# Side-chain substitutions in a minibinder against feruloyl-CoA synthase

The site considered here, on feruloyl-CoA synthase from Pseudomonas, combines a nonpolar patch of proline, valine and methionine with polar loops and flanking arginines. A binder has to cover the nonpolar surface while compensating the polar groups for any water it displaces.

Target sequence, which may represent one domain of the enzyme: MSSDIRSSTLHSEDSSPRYRQVSIGHPPIEVREEQGILHMRALEPLAQLSDRLLDRLVYWASIRPQQTFIAARDSRGGWRKVSYADMLTDVRAIAQSLLAYGLSAERPLALLSGNDIEHLQLALGAMYAGIPYCPVSPAYSVMSQDFAKLRHVCEVLQPGLVFVSEAAPFQRAIDAVIPADTPIITVRGQLAGRRPLSFASLFDQPVRSAWRP

Starting design, a helical minibinder of 93 residues: SSNEEYKGMFKELIEQGKKGELDKKDFKALFSYIATQADIANGGNIDPEMRKLIEEAFKELMEKYAGVKVDEEEIKKMSLADMLDKADEAFSS

Computed backbone of the complex, before any changes:
Amino acid sequence: MSSDIRSSTLHSEDSSPRYRQVSIGHPPIEVREEQGILHMRALEPLAQLSDRLLDRLVYWASIRPQQTFIAARDSRGGWRKVSYADMLTDVRAIAQSLLAYGLSAERPLALLSGNDIEHLQLALGAMYAGIPYCPVSPAYSVMSQDFAKLRHVCEVLQPGLVFVSEAAPFQRAIDAVIPADTPIITVRGQLAGRRPLSFASLFDQPVRSAWRP
Amino acid sequence: SSNEEYKGMFKELIEQGKKGELDKKDFKALFSYIATQADIANGGNIDPEMRKLIEEAFKELMEKYAGVKVDEEEIKKMSLADMLDKADEAFSS
């Protein structure tokens, strides 16, 4: 079996065509009116790859649980590795937590920050749960002064949950665009005037044995 | 590609810094985020154009916002981790 996946370059813009997703960023991206489907040329092939990636994760977690599923560079020049078993466990826990937050096609997950392991975990968790999610170019949050593109995306999506990997670089965008009652998850940092949920809190609920998407 | 997006982000950060549109906390946070994301996306193999932009933004961060003079030849030898550590040190005092 040659389905070992070693990737440090998985894009968060991967999405399934059966999910409501929007990809907005560079190269030029057009948001389609069809239920917020992402920048489709790049994302639909990557979305199908993400479906295969989830299938491969489930399969190989039972066969080679300790083998590295993904290795990614961390912020200090080291490497962070996640095994097949650990990734599947995390993905299933995240999937269950996303459902407990009441996420749905009407209130999808929005991912405002760029690619990292937590972003991939959330994307795979949403995919596992059948929850629509939208990866958004980080430039819309970190390089804008009026945040017009981010505001448009959020008006279309009406997200029920927003993710940023770091609080501080996203503070201005969140203040300008994200309604005060919309929950925000961050991995690191604090938001002034707001109380984000910790990414770690997504693992507080045990995965129910009968639960599956 | 994502590399052209990161280069654009650095150019915009540098421009906003020159215009005084960012306070020091925001400039540091944006620099740290963008540089880290570019490094992660490239597996540590930053092309020369992007490296030059990182160095320019770092010099602006240290000299304009932290008030710390930095030598351009020393900057060329610094890893991203070195830059982030030096910025953290300068902003923690």

All structures and binding outcomes here are computed, and none has been checked by experiment.

At the start, the binder's first helix lies against target Pro138, Ala139 and Met143. Its second helix runs from target Arg172 past Val142 and Pro169 to Arg73, and its fifth meets target Arg76. Each mutant is built from and compared with the current lead, the best design up to that point.

## Valine in place of Glu5, glutamate in place of Ile40

For the mutant with Val5 and Glu40, predicted binding deteriorates sharply. Binder Glu5, in the first helix, hydrogen-bonds to target Ser137, which valine's side chain cannot do. In the second helix, Ile40 only grazes target Arg73 and Asp74, whereas Glu40 rests against Asp74, and binder Asp39 stops packing against Arg73. Both the lost bond and the meeting of acidic side chains may contribute.

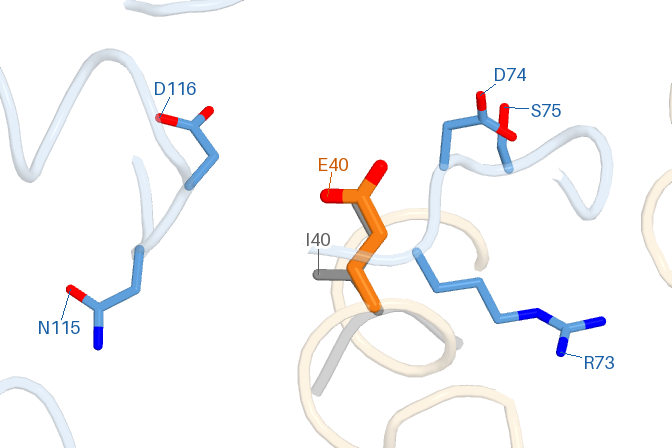
Glutamate (new side chain, orange) in place of Ile40 (old side chain, gray), with target Arg73, Asp74 and Asp116 (blue). Throughout, dashed lines are the polar contacts of just the one model drawn; the text follows the consensus of the predictions, so the two can differ.

## Phenylalanine in place of Tyr33, lysine in place of Asp85

Phe33 with Lys85: a much worse binder, by prediction. The ring at 33 still covers target Val142, Pro169 and Phe170, but without the hydroxyl it loses its hydrogen bond to the backbone of target Gly114. Reversing the charge at 85 removes a salt bridge to target Arg76, and binder Asp88 loses its own. The bond from binder Glu21 to target Gln145 also goes. Either substitution could account for the decline.

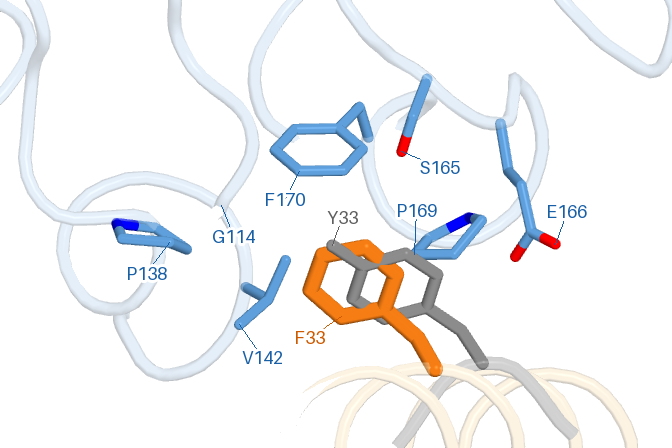
Phenylalanine in place of Tyr33, with target Gly114, Val142, Pro169 and Phe170.

## Tryptophan in place of Gln16, phenylalanine in place of Leu30, tyrosine in place of Gln37, aspartate in place of Gly44

It would seem that Trp16, Phe30, Tyr37 and Asp44 leave predicted affinity far lower. In the current lead, Leu30 sits on target Val142 and Pro169, while Gln16 skims target Met143, Gln37 target Gly114 and Gln37's loop neighbour Gly44 target Arg73. The mutant cannot be placed reliably on the target, so crowding by the aromatic rings is only a conjecture.

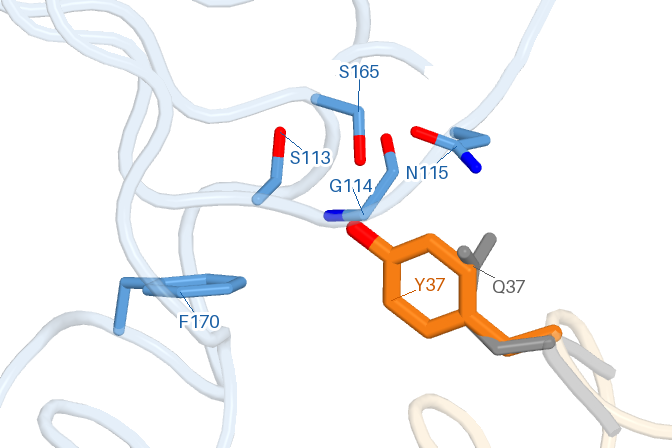
Tyrosine in place of Gln37, overlaid on the current lead's pose, with target Ser113, Gly114 and Asn115.

## Aspartate in place of Ser1, asparagine in place of Glu5, methionine in place of Leu13, glutamate in place of Asp26

After substitution with Asp1, Asn5, Met13 and Glu26, computed affinity is much lower. Position 1 stays free of the target, 13 still brushes target Met143, and 26 still lies against target Arg172. The evident loss is the bond from binder Glu5 to target Ser137, which may not explain so large a drop.

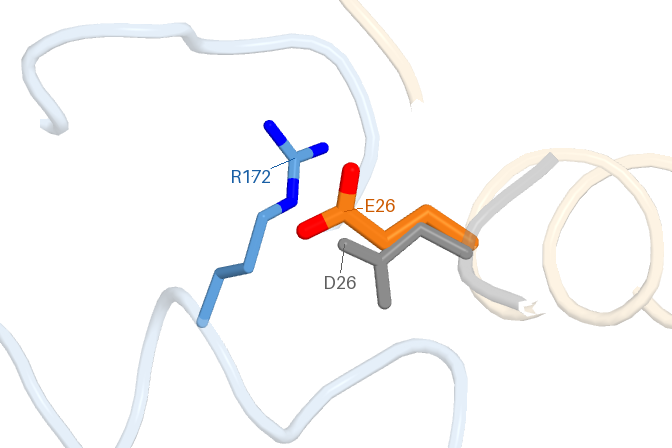
Glutamate in place of Asp26, with target Arg172.

## Glutamine in place of Glu12, asparagine in place of Asp39

For the mutant with Gln12 and Asn39, binding is expected to improve. Gln12 keeps the glutamate's contact with target Met143, while Asn39 trades a salt bridge with target Arg73 for a hydrogen bond to the backbone of target Asp74. Binder Glu21, Thr36 and Asp88 lose interactions with target Gln145, Ser75 and Arg76, respectively. Amides cost less to desolvate than carboxylates, which may outweigh these losses. This mutant becomes the current lead.

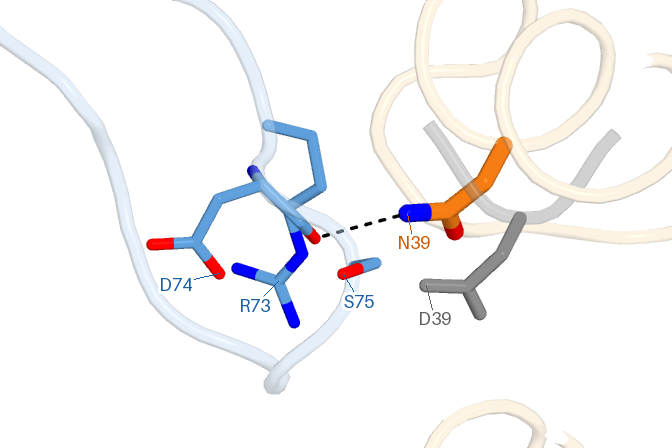
Asparagine in place of Asp39, with target Arg73, Asp74 and Ser75.

## Tryptophan in place of Gln12, Leu13 and Ala41, glutamine in place of Leu30

Trp12, Trp13, Gln30 and Trp41: a far weaker binder in the model. The binder adopts another pose, in which positions 12 and 13 leave target Met143 and position 30 moves from target Val142 and Pro169 to Trp79. Where Ala41 makes only glancing contact, Trp41 lies against a surface including target Gly114, His119 and Pro138. The added bulk plausibly fits the earlier arrangement poorly.

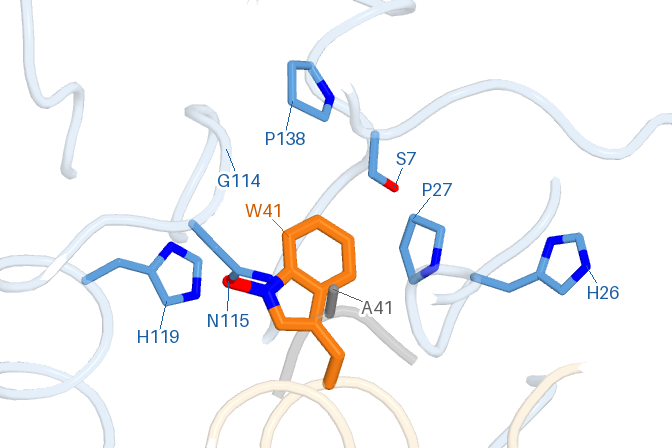
Tryptophan in place of Ala41, with the current lead overlaid on the mutant and target Gly114, His119 and Pro138 drawn.

## Lysine in place of Leu13, arginine in place of Gln37

Lys13 and Arg37 appear to leave modelled affinity much lower. In the current lead, Leu13 lies at the edge of target Met143, and Gln37 fits against target Gly114 while bonding to the backbone of target Asn115. No dependable bound arrangement emerges for the mutant. Long cationic side chains may suit neither uncharged setting.

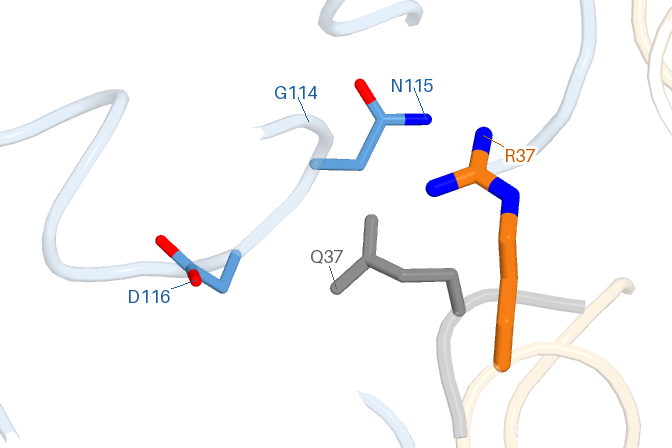
Arginine in place of Gln37, overlaid on the current lead's pose, with target Gly114, Asn115 and Asp116.

## Alanine in place of Leu30, isoleucine in place of Leu84

With Ala30 and Ile84, predicted affinity is about the same. Alanine loses target Pro169 and scarcely reaches Val142, but binder Ile34 now packs against target Val142 and binder Tyr33 against target Pro138, perhaps compensating. Position 84 gives up only marginal contact with target Ser75 and Arg76, and binder Gln16 loses its bond to target Gln145. Neither leucine seems essential, though the substitutions are not carried forward.

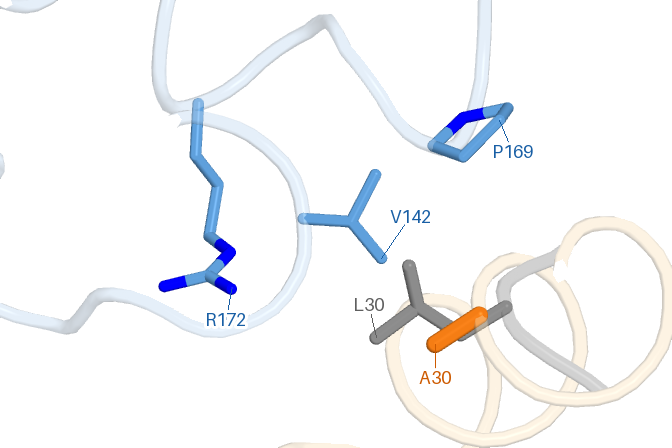
Alanine in place of Leu30, with target Val142, Pro169 and Arg172.

## Aspartate in place of Ser1, tyrosine in place of Met9

For the mutant with Asp1 and Tyr9, computed binding deteriorates greatly. Position 1 remains off the interface, and Tyr9 covers target Ala139 and Met143 as methionine does. However, binder Gln16 and Asn39 lose their hydrogen bonds to the target, while binder Gln12 and Glu21 gain bonds to target Met143 and Gln145. The rigid ring may seat the binder less well, although this exchange does not clearly explain the result.

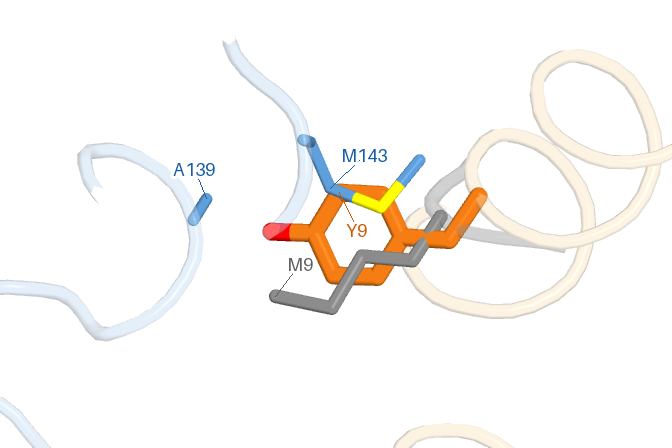
Tyrosine in place of Met9, with target Ala139 and Met143.

## Proline in place of Tyr6, phenylalanine in place of Leu84

Pro6 with Phe84: a much poorer predicted binder. Position 6 has no lasting target contact before or after, yet the binder reorients, taking position 84 from the fringe of target Ser75 and Arg76 to Ala139 and Met143. Proline, lacking a backbone amide hydrogen, may disrupt the first helix, and phenylalanine may compete for the nonpolar patch.

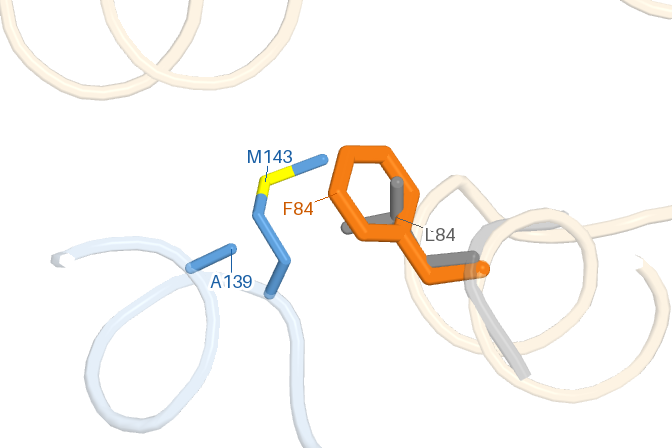
Phenylalanine in place of Leu84, with the current lead overlaid on the mutant and target Ala139 and Met143 drawn.

## Phenylalanine in place of Glu5, leucine in place of Ala81

It would seem that Phe5 and Leu81 leave expected affinity far lower. In the current lead, Glu5 just reaches target Ser137, while Ala81 nestles against target Arg76 and bonds to it through the binder backbone. Such a close approach may leave no room for leucine, but the mutant's placement is too uncertain to identify a cause.

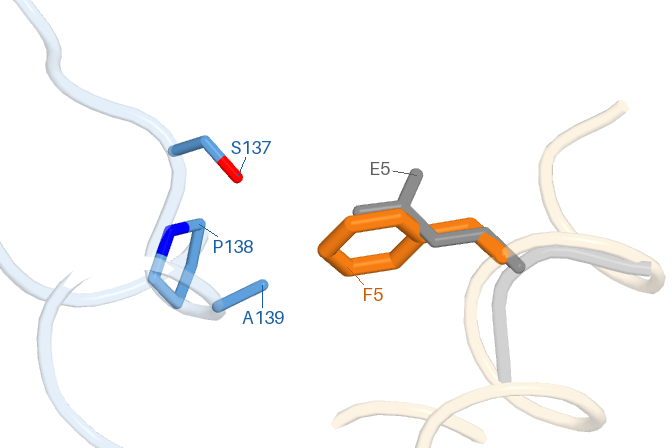
Phenylalanine in place of Glu5, with target Ser137, Pro138 and Ala139.

## Arginine in place of Gln12, lysine in place of Glu21

After substitution with Arg12 and Lys21, modelled affinity is much lower. The binder docks differently: position 12 leaves target Met143 to bond with the backbone of target Glu155 and Val156, and loop position 21 moves from target Gln145 to His152. The added positive charge may disfavor the original, arginine-flanked site.

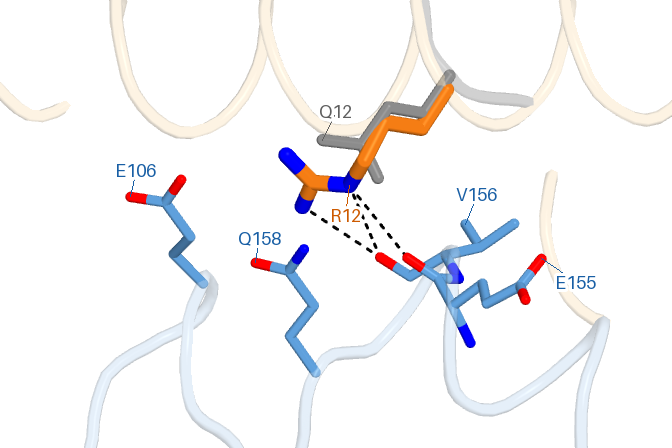
Arginine in place of Gln12, with the current lead overlaid on the mutant and target Glu155, Val156 and Gln158 drawn.

## Methionine in place of Glu5, lysine in place of Leu30

For the mutant with Met5 and Lys30, binding is predicted to improve. Met5 replaces a faint contact at target Ser137 with packing against Pro138. Lys30 gives up target Pro169 but stays against Val142 and hydrogen-bonds to its backbone, as suits a hydrocarbon stem tipped with an amine. Binder Met9 gains contact with target Val142, binder Tyr33 reaches target Pro138, and binder Asp23 forms a salt bridge with target Arg172. Fuller coverage of the nonpolar patch is a plausible cause, and both substitutions pass into the current lead.

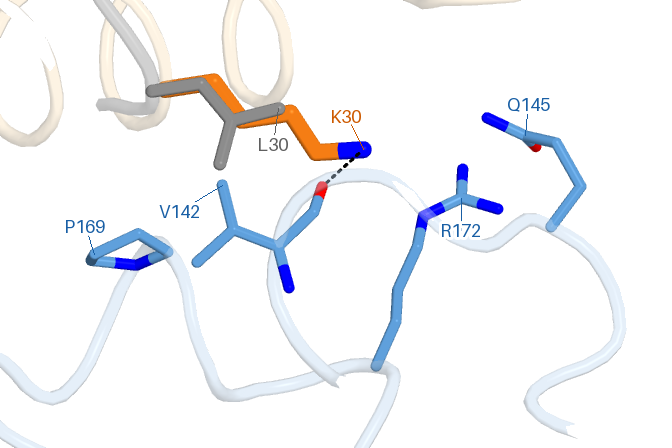
Lysine in place of Leu30, with target Val142, Pro169 and Arg172.

## Glutamate in place of Ser2, alanine in place of Leu22

Glu2 with Ala22: essentially no change in predicted binding. Unlike the serine, Glu2 reaches target Asn115 and hydrogen-bonds to it, while Ala22 loses the leucine's light touch on target Gln145. Binder Asp23 loses its bridge to target Arg172, and binder Gln37 its packing against target Gly114. Gains and losses may cancel, and the current lead stands.

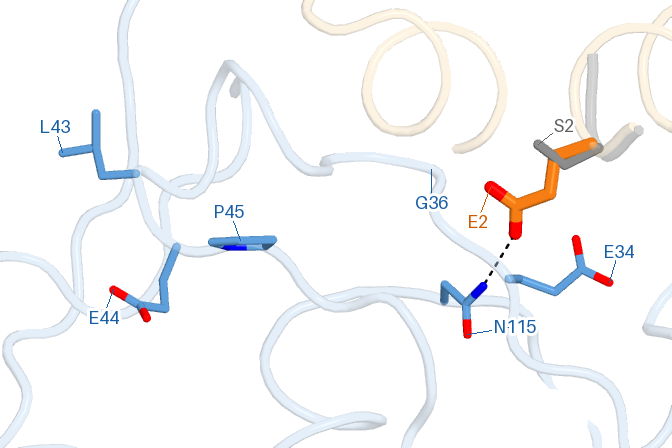
Glutamate in place of Ser2, with target Leu43, Glu44, Pro45 and Asn115.

## Glutamate in place of Asp26, asparagine in place of Thr36, proline in place of Ile46, phenylalanine in place of Tyr65

Glu26, Asn36, Pro46 and Phe65 appear to leave computed affinity higher. Position 26 keeps its salt bridge to target Arg172 but no longer packs against it, 36 still grazes target Ser75, and 46 and 65 stay off the interface. Binder Ile40 gains packing against target Met40 and Asp116, which may help, although binder Asp23 loses its bridge to target Arg172 and binder Lys30 comes near that like charge. Glu26 also occurs in a much poorer mutant above, and no single substitution can be credited. All four are kept.

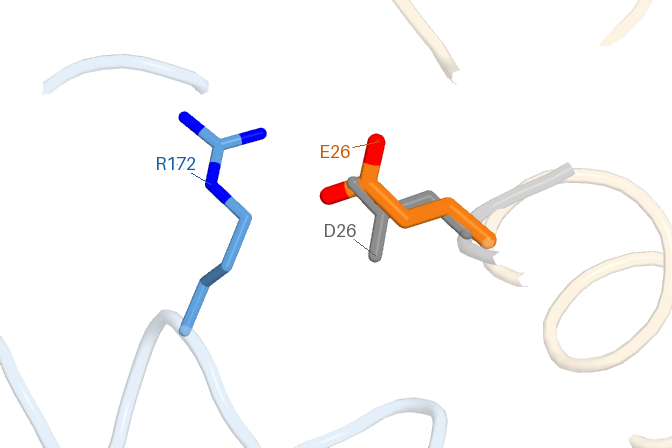
Glutamate in place of Asp26, shown with target Arg172.

## What the target wants from a binder

This last mutant is the best design overall and is predicted to bind far better than the start, with a confidently modelled interface. It carries Met5, Gln12, Glu26, Lys30, Asn36, Asn39, Pro46 and Phe65.

Final sequence: SSNEMYKGMFKQLIEQGKKGELDKKEFKAKFSYIANQANIANGGNPDPEMRKLIEEAFKELMEKFAGVKVDEEEIKKMSLADMLDKADEAFSS

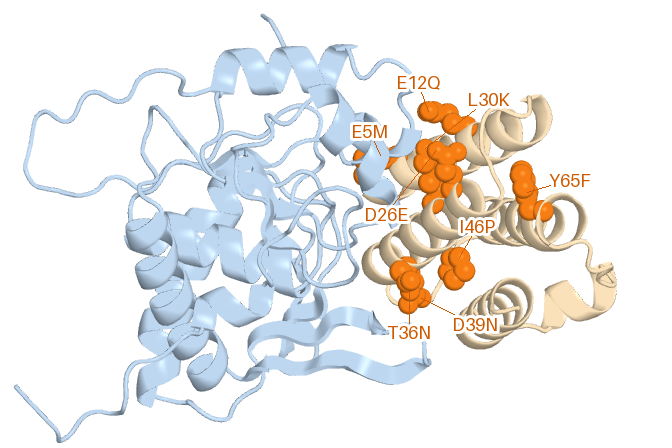
The final complex, with the target pale blue, the binder pale orange and the side chains that differ from the start as orange spheres.

The predictions favor flexible nonpolar side chains at binder positions 5 and 9, where methionines together cover target Pro138, Ala139, Val142 and Met143. Alongside them, binder Gln12 lies on target Met143, the small Ala29 fits against target Ala168 and Pro169, and Tyr33 combines ring packing with a bond to target Gly114.

Around this core, they favor side chains that hydrogen-bond to the target backbone: binder Gln16, Lys30, Gln37 and Asn39 engage target Met143, Val142, Asn115 and Asp74, respectively. Acids at binder positions 26 and 85 pair with target Arg172 and Arg76, while nonpolar Ile40 and compact Ala81 add close packing.

The predictions disfavor designs with aromatic bulk at 5, 9, 12, 13, 16 or 37, positive charge at 12, 13, 21, 37 or 85, an acid at 40, a larger residue at 81, proline in the first helix, or no hydroxyl at 33. Each of these is tested only alongside other substitutions, so the cautions apply most firmly to the combinations tried.